Side-chain substitutions in a minibinder against a bacterial HEPN domain-containing protein

The target is a HEPN domain-containing protein from bacteria.

Target sequence: MDNKDVAKEWFTIAEADLSSAEFLQNMQSMPTEIICYHCQQSAEKYLKGFLALNSEEIKRTHDLVTLSKECRKYDEDFETIEEDCLMLTDYGVNIRYPFPMDINESDMKVAIKSAHNIILKITS

Starting binder sequence: DAEAEGEFYARNVHRKLALLRAAIAEGDDDGIADAAWYLKRYTKMYTRWLRKNGRSLAELPEALQ

Co-folded model of the target and the binder:
């Protein structure tokens, strides 16, 4: 399986997460936590798809900061989305908090914008 | 929107400061290093937002001034 085929698998799955985040915004009782989770998942999978396109090794991590640092090895302009990755990474499944994280609408708005910035960088 | 961004930065400065304090209390060296790294980044982002929006740096937690 060539690198382009592997990357397309990641991008296809990542697009589903982005679509879920966008669709869930239409709910009357908008689930901010779930939307932020899907934003993080979409960004994670897009970053992994970029790494697959440019390398044979994919790290088993949900840490977007680590993933973006790896992407910078192939394209230094990934520095421009470091803060977007930092702002989303807490919503990943590997982040544990000593107490439930309250996620409000301002958090969600930033998460959605950050996900789009990361995805735009990867797909443009 | 600028108001959502400022609120987000302020909330995350406080979140990471609380995590750092908890890690110190527990003697969790990895947690200390991790929380401190994120706290520095969020402090930088919030400081930049405060300046861009004509706000005082006194809005930072006193411990970070």
């Amino acid at each position: 399986m060539d690198n382009k085929d592997v990357a397309k698998e990641w991008f296809t799955i990542a697009e589903a997460d982005l679509s879920s985040a966008e669709f869930l915004q239409n709910m009357q009782s908008m689930p901010t936590e779930i939307i932020c989770y899907h934003c993080q998942q979409s960004a994670e999978k897009y970053l992994k798809g970029f790494l697959a396109l440019n390398s044979e090794e994919i790290k088993r991590t949900h840490d977007l900061v680590t993933l973006s640092k790896e992407c910078r090895k192939y394209d230094e302009d990934f520095e421009t989305i470091e803060e977007d990755c930092l702002m989303l990474t807490d919503y990943g499944v590997n982040i544990r908090y000593p107490f439930p994280m309250d996620i409000n609408e301002s958090d969600m708005k930033v998460a959605i914008k950050s996900a789009h910035n990361i995805i735009l960088k990867i797909t443009s | 929107d600028a108001e959502a961004e400022g609120e987000f930065y302020a909330r995350n400065v406080h979140r990471k400061l609380a995590l750092l304090r908890a890690a110190i209390a527990e003697g969790d060296d990895d947690g200390i290093a991790d929380a401190a790294w994120y706290l520095k980044r969020y402090t930088k982002m919030y400081t930049r937002w405060l300046r861009k929006n004509g706000r005082s740096l006194a809005e930072l937690p006193e411990a970070l001034q």

Every structure and binding effect described here is a computational prediction, not a measurement.

The first mutant carries F8M, and its predicted affinity falls below that of the starting design, which serves as the reference. Phe8, in the binder's first helix, rests against target residues Met87, Asp107 and Val110. Methionine keeps the two hydrophobic partners but not the aspartate, and nearby binder residues Ala4, Glu5 and Glu7 each lose a contact. A broad, rigid ring probably seats this end of the helix better than a flexible chain does.

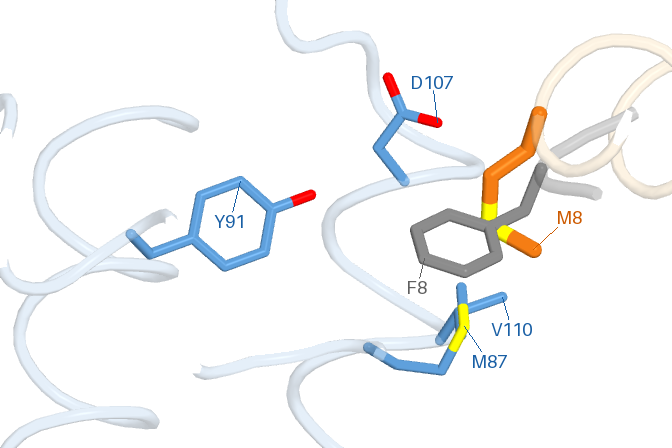
F8M beside target Met87, Tyr91, Asp107 and Val110, with the old side chain in gray, the new one in orange and target residues in blue. Throughout, dashed lines are the polar contacts of just the one model drawn; a bond that most other predictions lack is treated as absent in the text.

The Y42K mutant is expected to bind much more weakly than the reference. In the binder's second helix, Tyr42 lies against target Leu86 and Met87 and donates a hydrogen bond to that leucine's backbone. With lysine, the complex cannot be modelled reliably. A plausible cause is the cost of pressing a charged group against two nonpolar side chains.

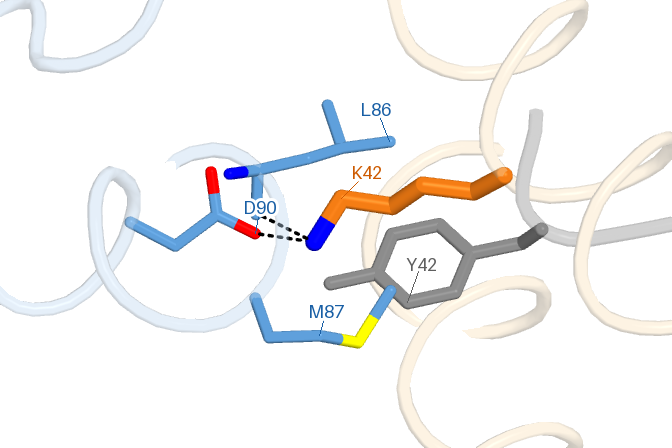
Y42K with target Leu86, Met87 and Asp90.

E5I is predicted to strongly disfavor complex formation. Glu5, in the first helix, forms a salt bridge with target Lys113, whereas isoleucine contacts target Met87. The binder shifts, bringing its Tyr9 against target Glu83 and Met87 while giving up contacts from Ala4 and Glu7 to target Ser106. The new hydrophobic group may draw the helix into a poorer alignment.

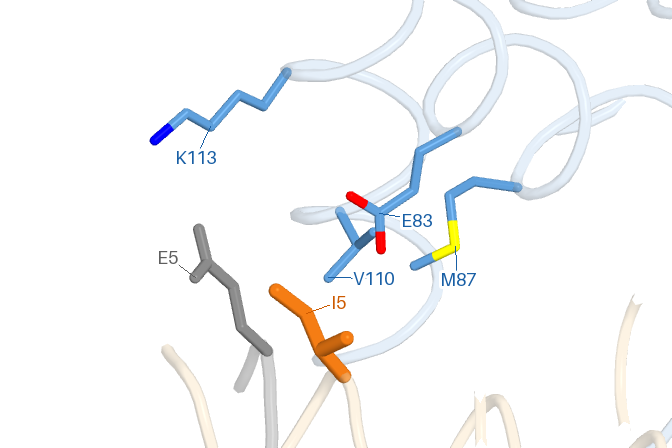
E5I with target Glu83, Met87, Val110 and Lys113.

Predicted affinity for R48F is severely compromised. Arg48, in the binder's second helix, pairs with target Glu83, and the mutant has no dependable docked arrangement. Phenylalanine offers a carboxylate neither a positive charge nor a hydrogen bond donor, which suggests that this acidic part of the target needs a polar partner.

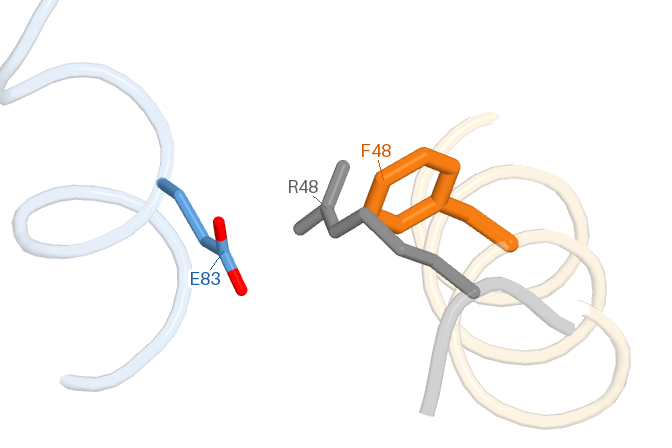
R48F with target Glu83.

The E5M mutant is expected to show far weaker binding than the reference. Methionine removes the charge that pairs with target Lys113, and the binder's placement becomes too uncertain to assign new contacts. Since branched and unbranched nonpolar residues both fare badly, the trouble at position 5 seems to lie in hydrophobic character more than in shape.

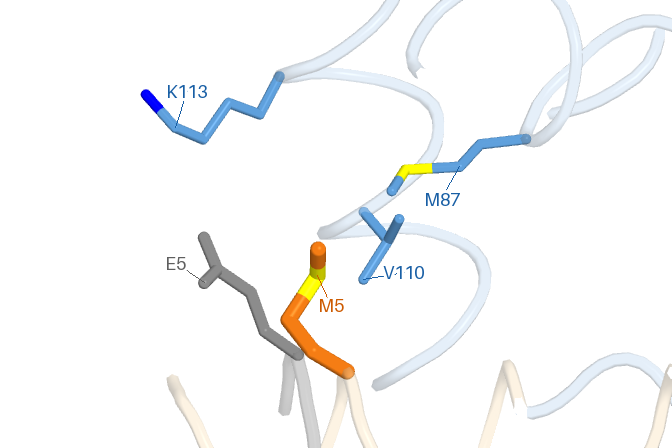
E5M with target Met87, Val110 and Lys113.

R15N is computed to disfavor complex formation. From the first helix, Arg15 makes a salt bridge with target Asp107 and a hydrogen bond to the backbone of target Asp102. Asparagine makes no lasting contact, and binder Glu7 also lets go of target Asn104 and Ser106. The short, neutral amide apparently lacks the reach and charge to engage the target's loop and adjoining helix together.

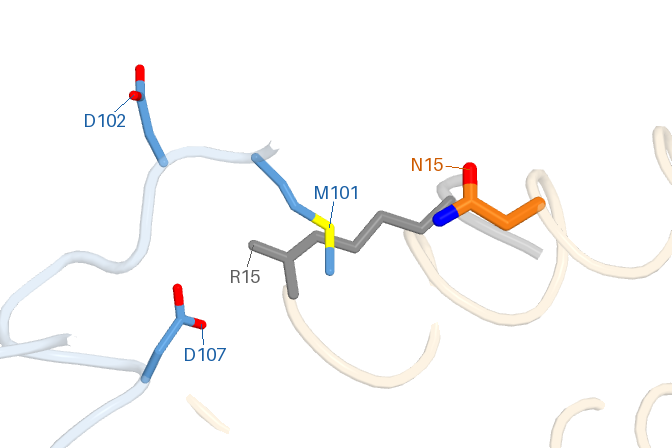
R15N with target Met101, Asp102 and Asp107.

Modelled affinity for Y9Q is greatly reduced. Tyr9, in the first helix, only grazes target Met87, yet glutamine leaves the binder without a credible bound position. So slight a contact does not explain the loss, although a polar amide may be poorly suited to the surroundings of a methionine.

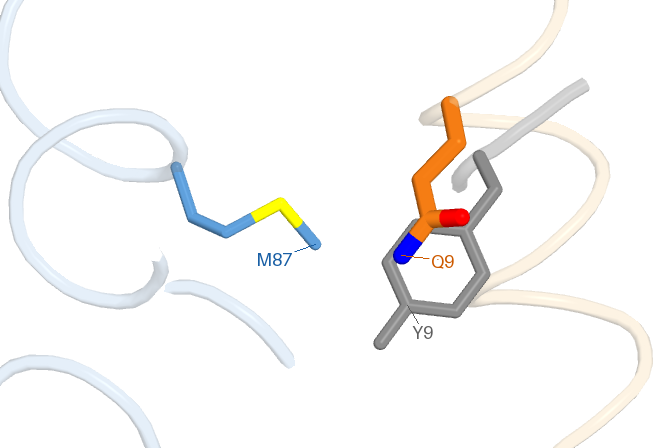
Y9Q with target Met87.

The Y9L mutant is expected to bind much more strongly than the starting design, and it becomes the new reference. Leu9 merely brushes target Met87, as tyrosine does, so direct contacts do not account for the gain. Perhaps a compact, wholly nonpolar residue with a high helix propensity fits here better than either tyrosine or glutamine. The salt bridge from binder Glu5 to target Lys113 disappears, implying that its loss alone does not explain the results at position 5. Subsequent mutants all carry Leu9.

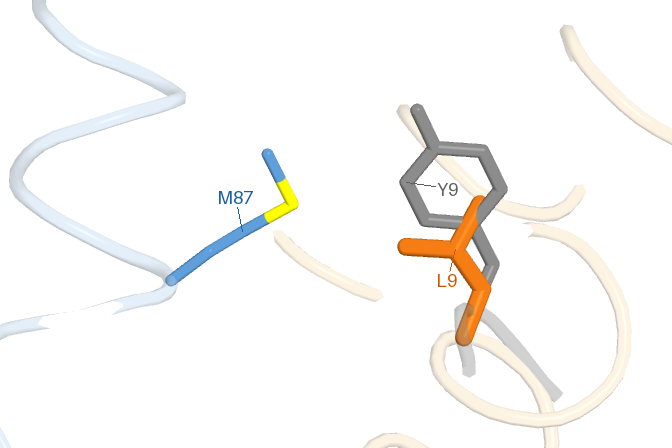
Y9L with target Met87.

K16H is predicted to weigh heavily against complex formation. Lys16, in the first helix, forms a salt bridge with target Asp90, while histidine hydrogen bonds to target Arg96 instead. The binder moves, and its Arg15 takes over the aspartate but ends up near the positive charge of target Arg96. Lysine's length and charge appear to help hold the helix in register.

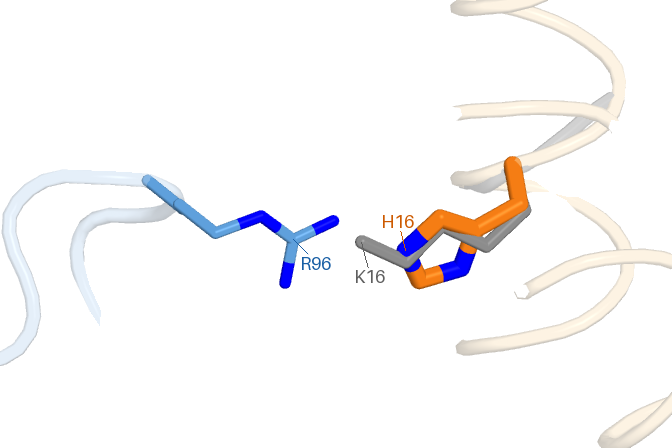
K16H with target Arg96, the old binder superimposed on the new pose.

Computed affinity for M45Q drops sharply. Met45, in the second helix, nestles against target Glu83 and Met87, and no trustworthy complex emerges with glutamine. Because the two side chains are similar in length, the likelier problem is polarity: an amide must shed bound water to occupy the place of a thioether.

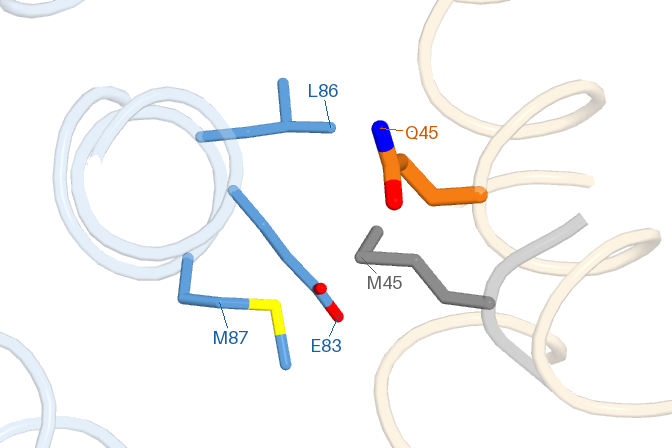
M45Q with target Glu83, Leu86 and Met87.

The R11S mutant is expected to bind far less tightly than the reference. Arg11, in the first helix, forms salt bridges with target Asp102 and Asp107, hydrogen bonds to the backbone of the former and lies along target Asn104. Serine sustains none of these, and binder Glu7 loses its contacts too. A small hydroxyl presumably cannot replace a guanidinium group that serves several partners at once.

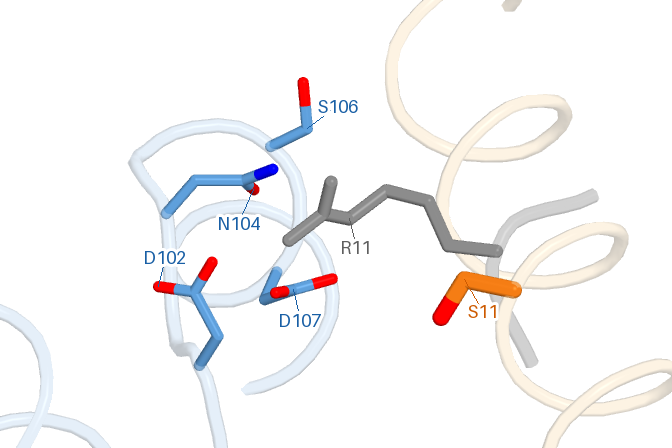
R11S with target Asp102, Asn104, Ser106 and Asp107.

N12D strongly disfavors complex formation in the prediction. Asn12, in the first helix, makes only glancing contact with target Asp107. Aspartate is nearly the same shape but places a negative charge close to target Asp90, so repulsion is a reasonable explanation. Binder Arg15 also loses its contact with target Met101.

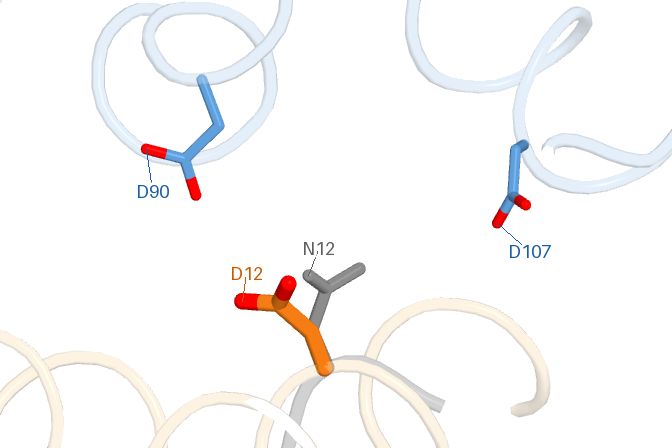
N12D with target Asp90 and Asp107.

Predicted affinity for N12R is also severely compromised. Unlike asparagine, the arginine forms a salt bridge with target Asp90 and a hydrogen bond with target Tyr91. However, binder Arg15 loses its bonds to target Asp107 and the Asp102 backbone. A bulky cation among the binder's Arg11, Arg15 and Lys16 may disrupt more than it adds, and both substitutions together argue for a small, neutral residue here.

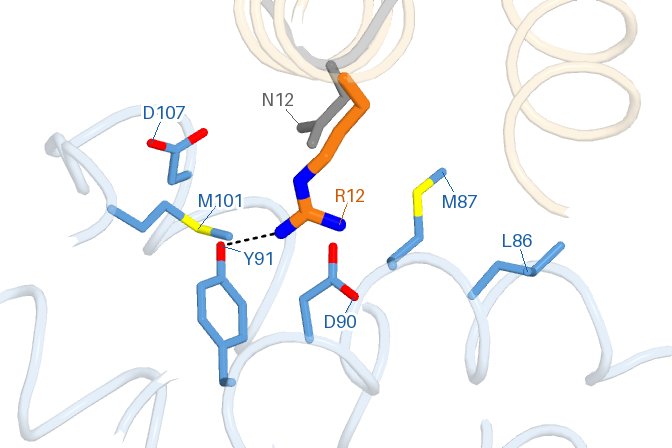
N12R with target Leu86, Met87, Asp90, Tyr91, Met101 and Asp107.

The Y42I mutant is expected to bind about as well as the reference, which keeps its tyrosine. In this background Tyr42 leans on target Leu86 and Met87, while isoleucine has no persistent target contact. New contacts from binder Glu7 to target Ser106 and from binder Arg15 to target Phe99 may compensate. The ring thus seems dispensable, and the Y42K penalty more probably reflects charge, though that mutant lacks Leu9.

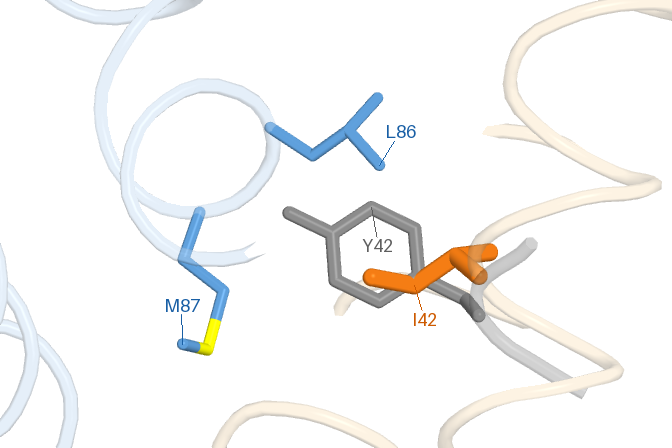
Y42I with target Leu86 and Met87.

A4E is predicted to disfavor complex formation. Ala4, early in the first helix, sits against target Ser106 and Lys109. Glutamate gains a salt bridge to the lysine but leaves the serine, and binder Asp1 loses its own bridge to that same lysine. The substitution appears merely to exchange one ion pair for another while sacrificing alanine's close fit.

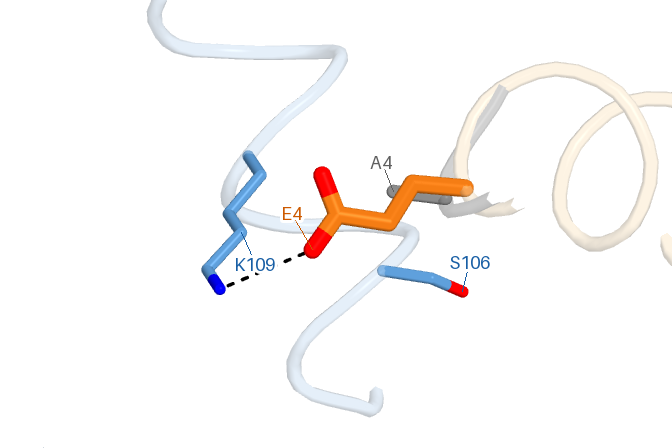
A4E with target Ser106 and Lys109.

Modelled affinity for R15N, now in the Leu9 background, is greatly diminished. Here Arg15 lies against target Tyr97 and Met101 as well as bonding to target Asp102 and Asp107, and asparagine retains none of this. The binder repositions, gaining contacts through Trp37 and Tyr38 while Asp1 and Ala4 release target Lys109. The penalty may be larger than before because the arginine has more to lose in this reference.

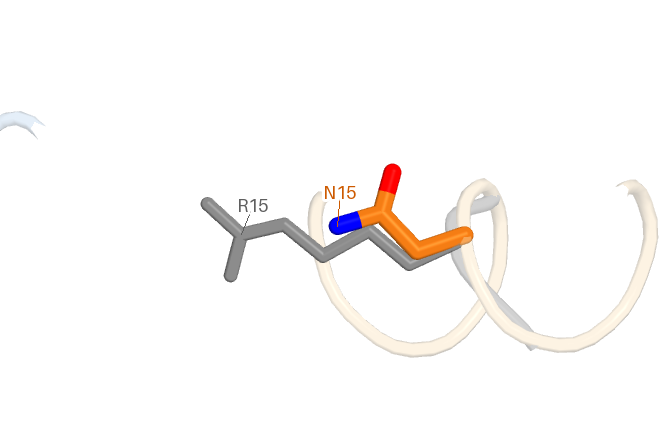
R15N, with the old binder superimposed on the new pose and no target residue near enough to be drawn.

The M45L mutant is expected to show weaker binding than the reference. Leucine keeps methionine's contact with target Glu83 but not with target Met87, from which binder Tyr42 also parts. The loss is milder than with glutamine, consistent with a site that prefers a nonpolar residue and is better filled by a long, unbranched one.

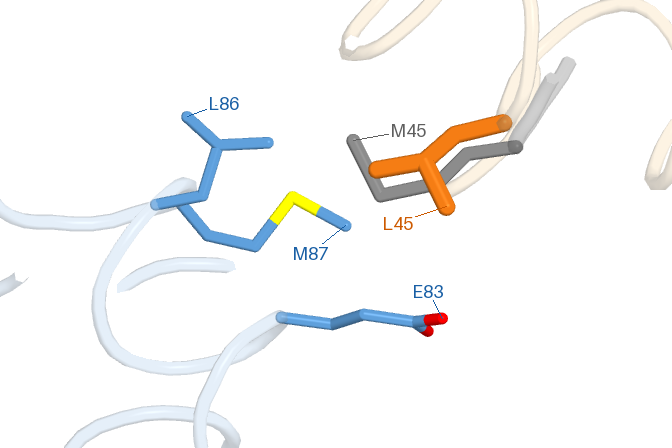
M45L with target Glu83, Leu86 and Met87.

Y38Q is predicted to favor complex formation, and this mutant becomes the reference. Tyr38, in the second helix, contacts target Leu86 and Thr89, whereas glutamine touches only the leucine. The gains lie elsewhere: binder Arg41 forms a salt bridge with target Glu82, binder Lys16 hydrogen bonds to target Tyr97, and binder Arg15 meets target Phe99. Removing the bulky ring may let both helices settle more favorably.

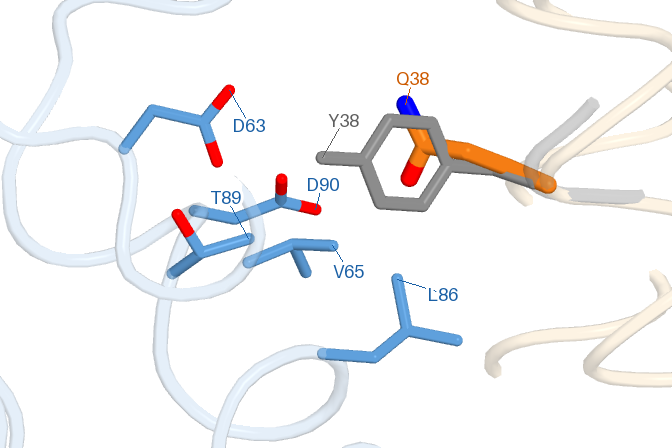
Y38Q with target Asp63, Val65, Leu86, Thr89 and Asp90.

The best design of the series combines Y9L and Y38Q. Its interface is modelled with confidence, and its predicted binding is far better than that of the starting design.

Final binder sequence: DAEAEGEFLARNVHRKLALLRAAIAEGDDDGIADAAWQLKRYTKMYTRWLRKNGRSLAELPEALQ

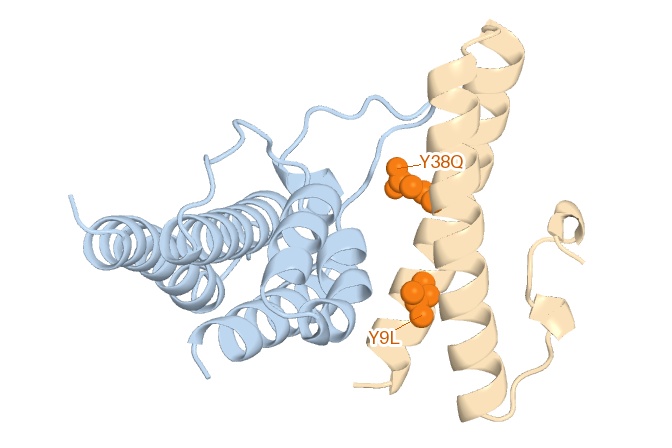
The final complex, with the target in pale blue, the binder in pale orange and the substituted side chains Leu9 and Gln38 as orange spheres.

Against this target, the predictions favor long, positively charged side chains around a hydrophobic center. Binder Arg11 and Arg15 engage target Asp107 and the loop around Asp102, binder Lys16 pairs with target Asp90, and binder Arg48 pairs with target Glu83. Around target Met87, the preferred binder residues are an aromatic ring at position 8, leucine at 9 and methionine at 45. Binder position 42 accepts tyrosine or isoleucine, and position 38 does better with glutamine than with tyrosine.

The predictions also favor keeping binder position 4 small, position 5 polar, as glutamate, and position 12 small and neutral. They argue against shortening or neutralizing the basic anchors, placing a polar amide at 9 or 45, or putting lysine at 42. An added salt bridge that displaces an existing one, as in A4E and N12R, is likewise best avoided.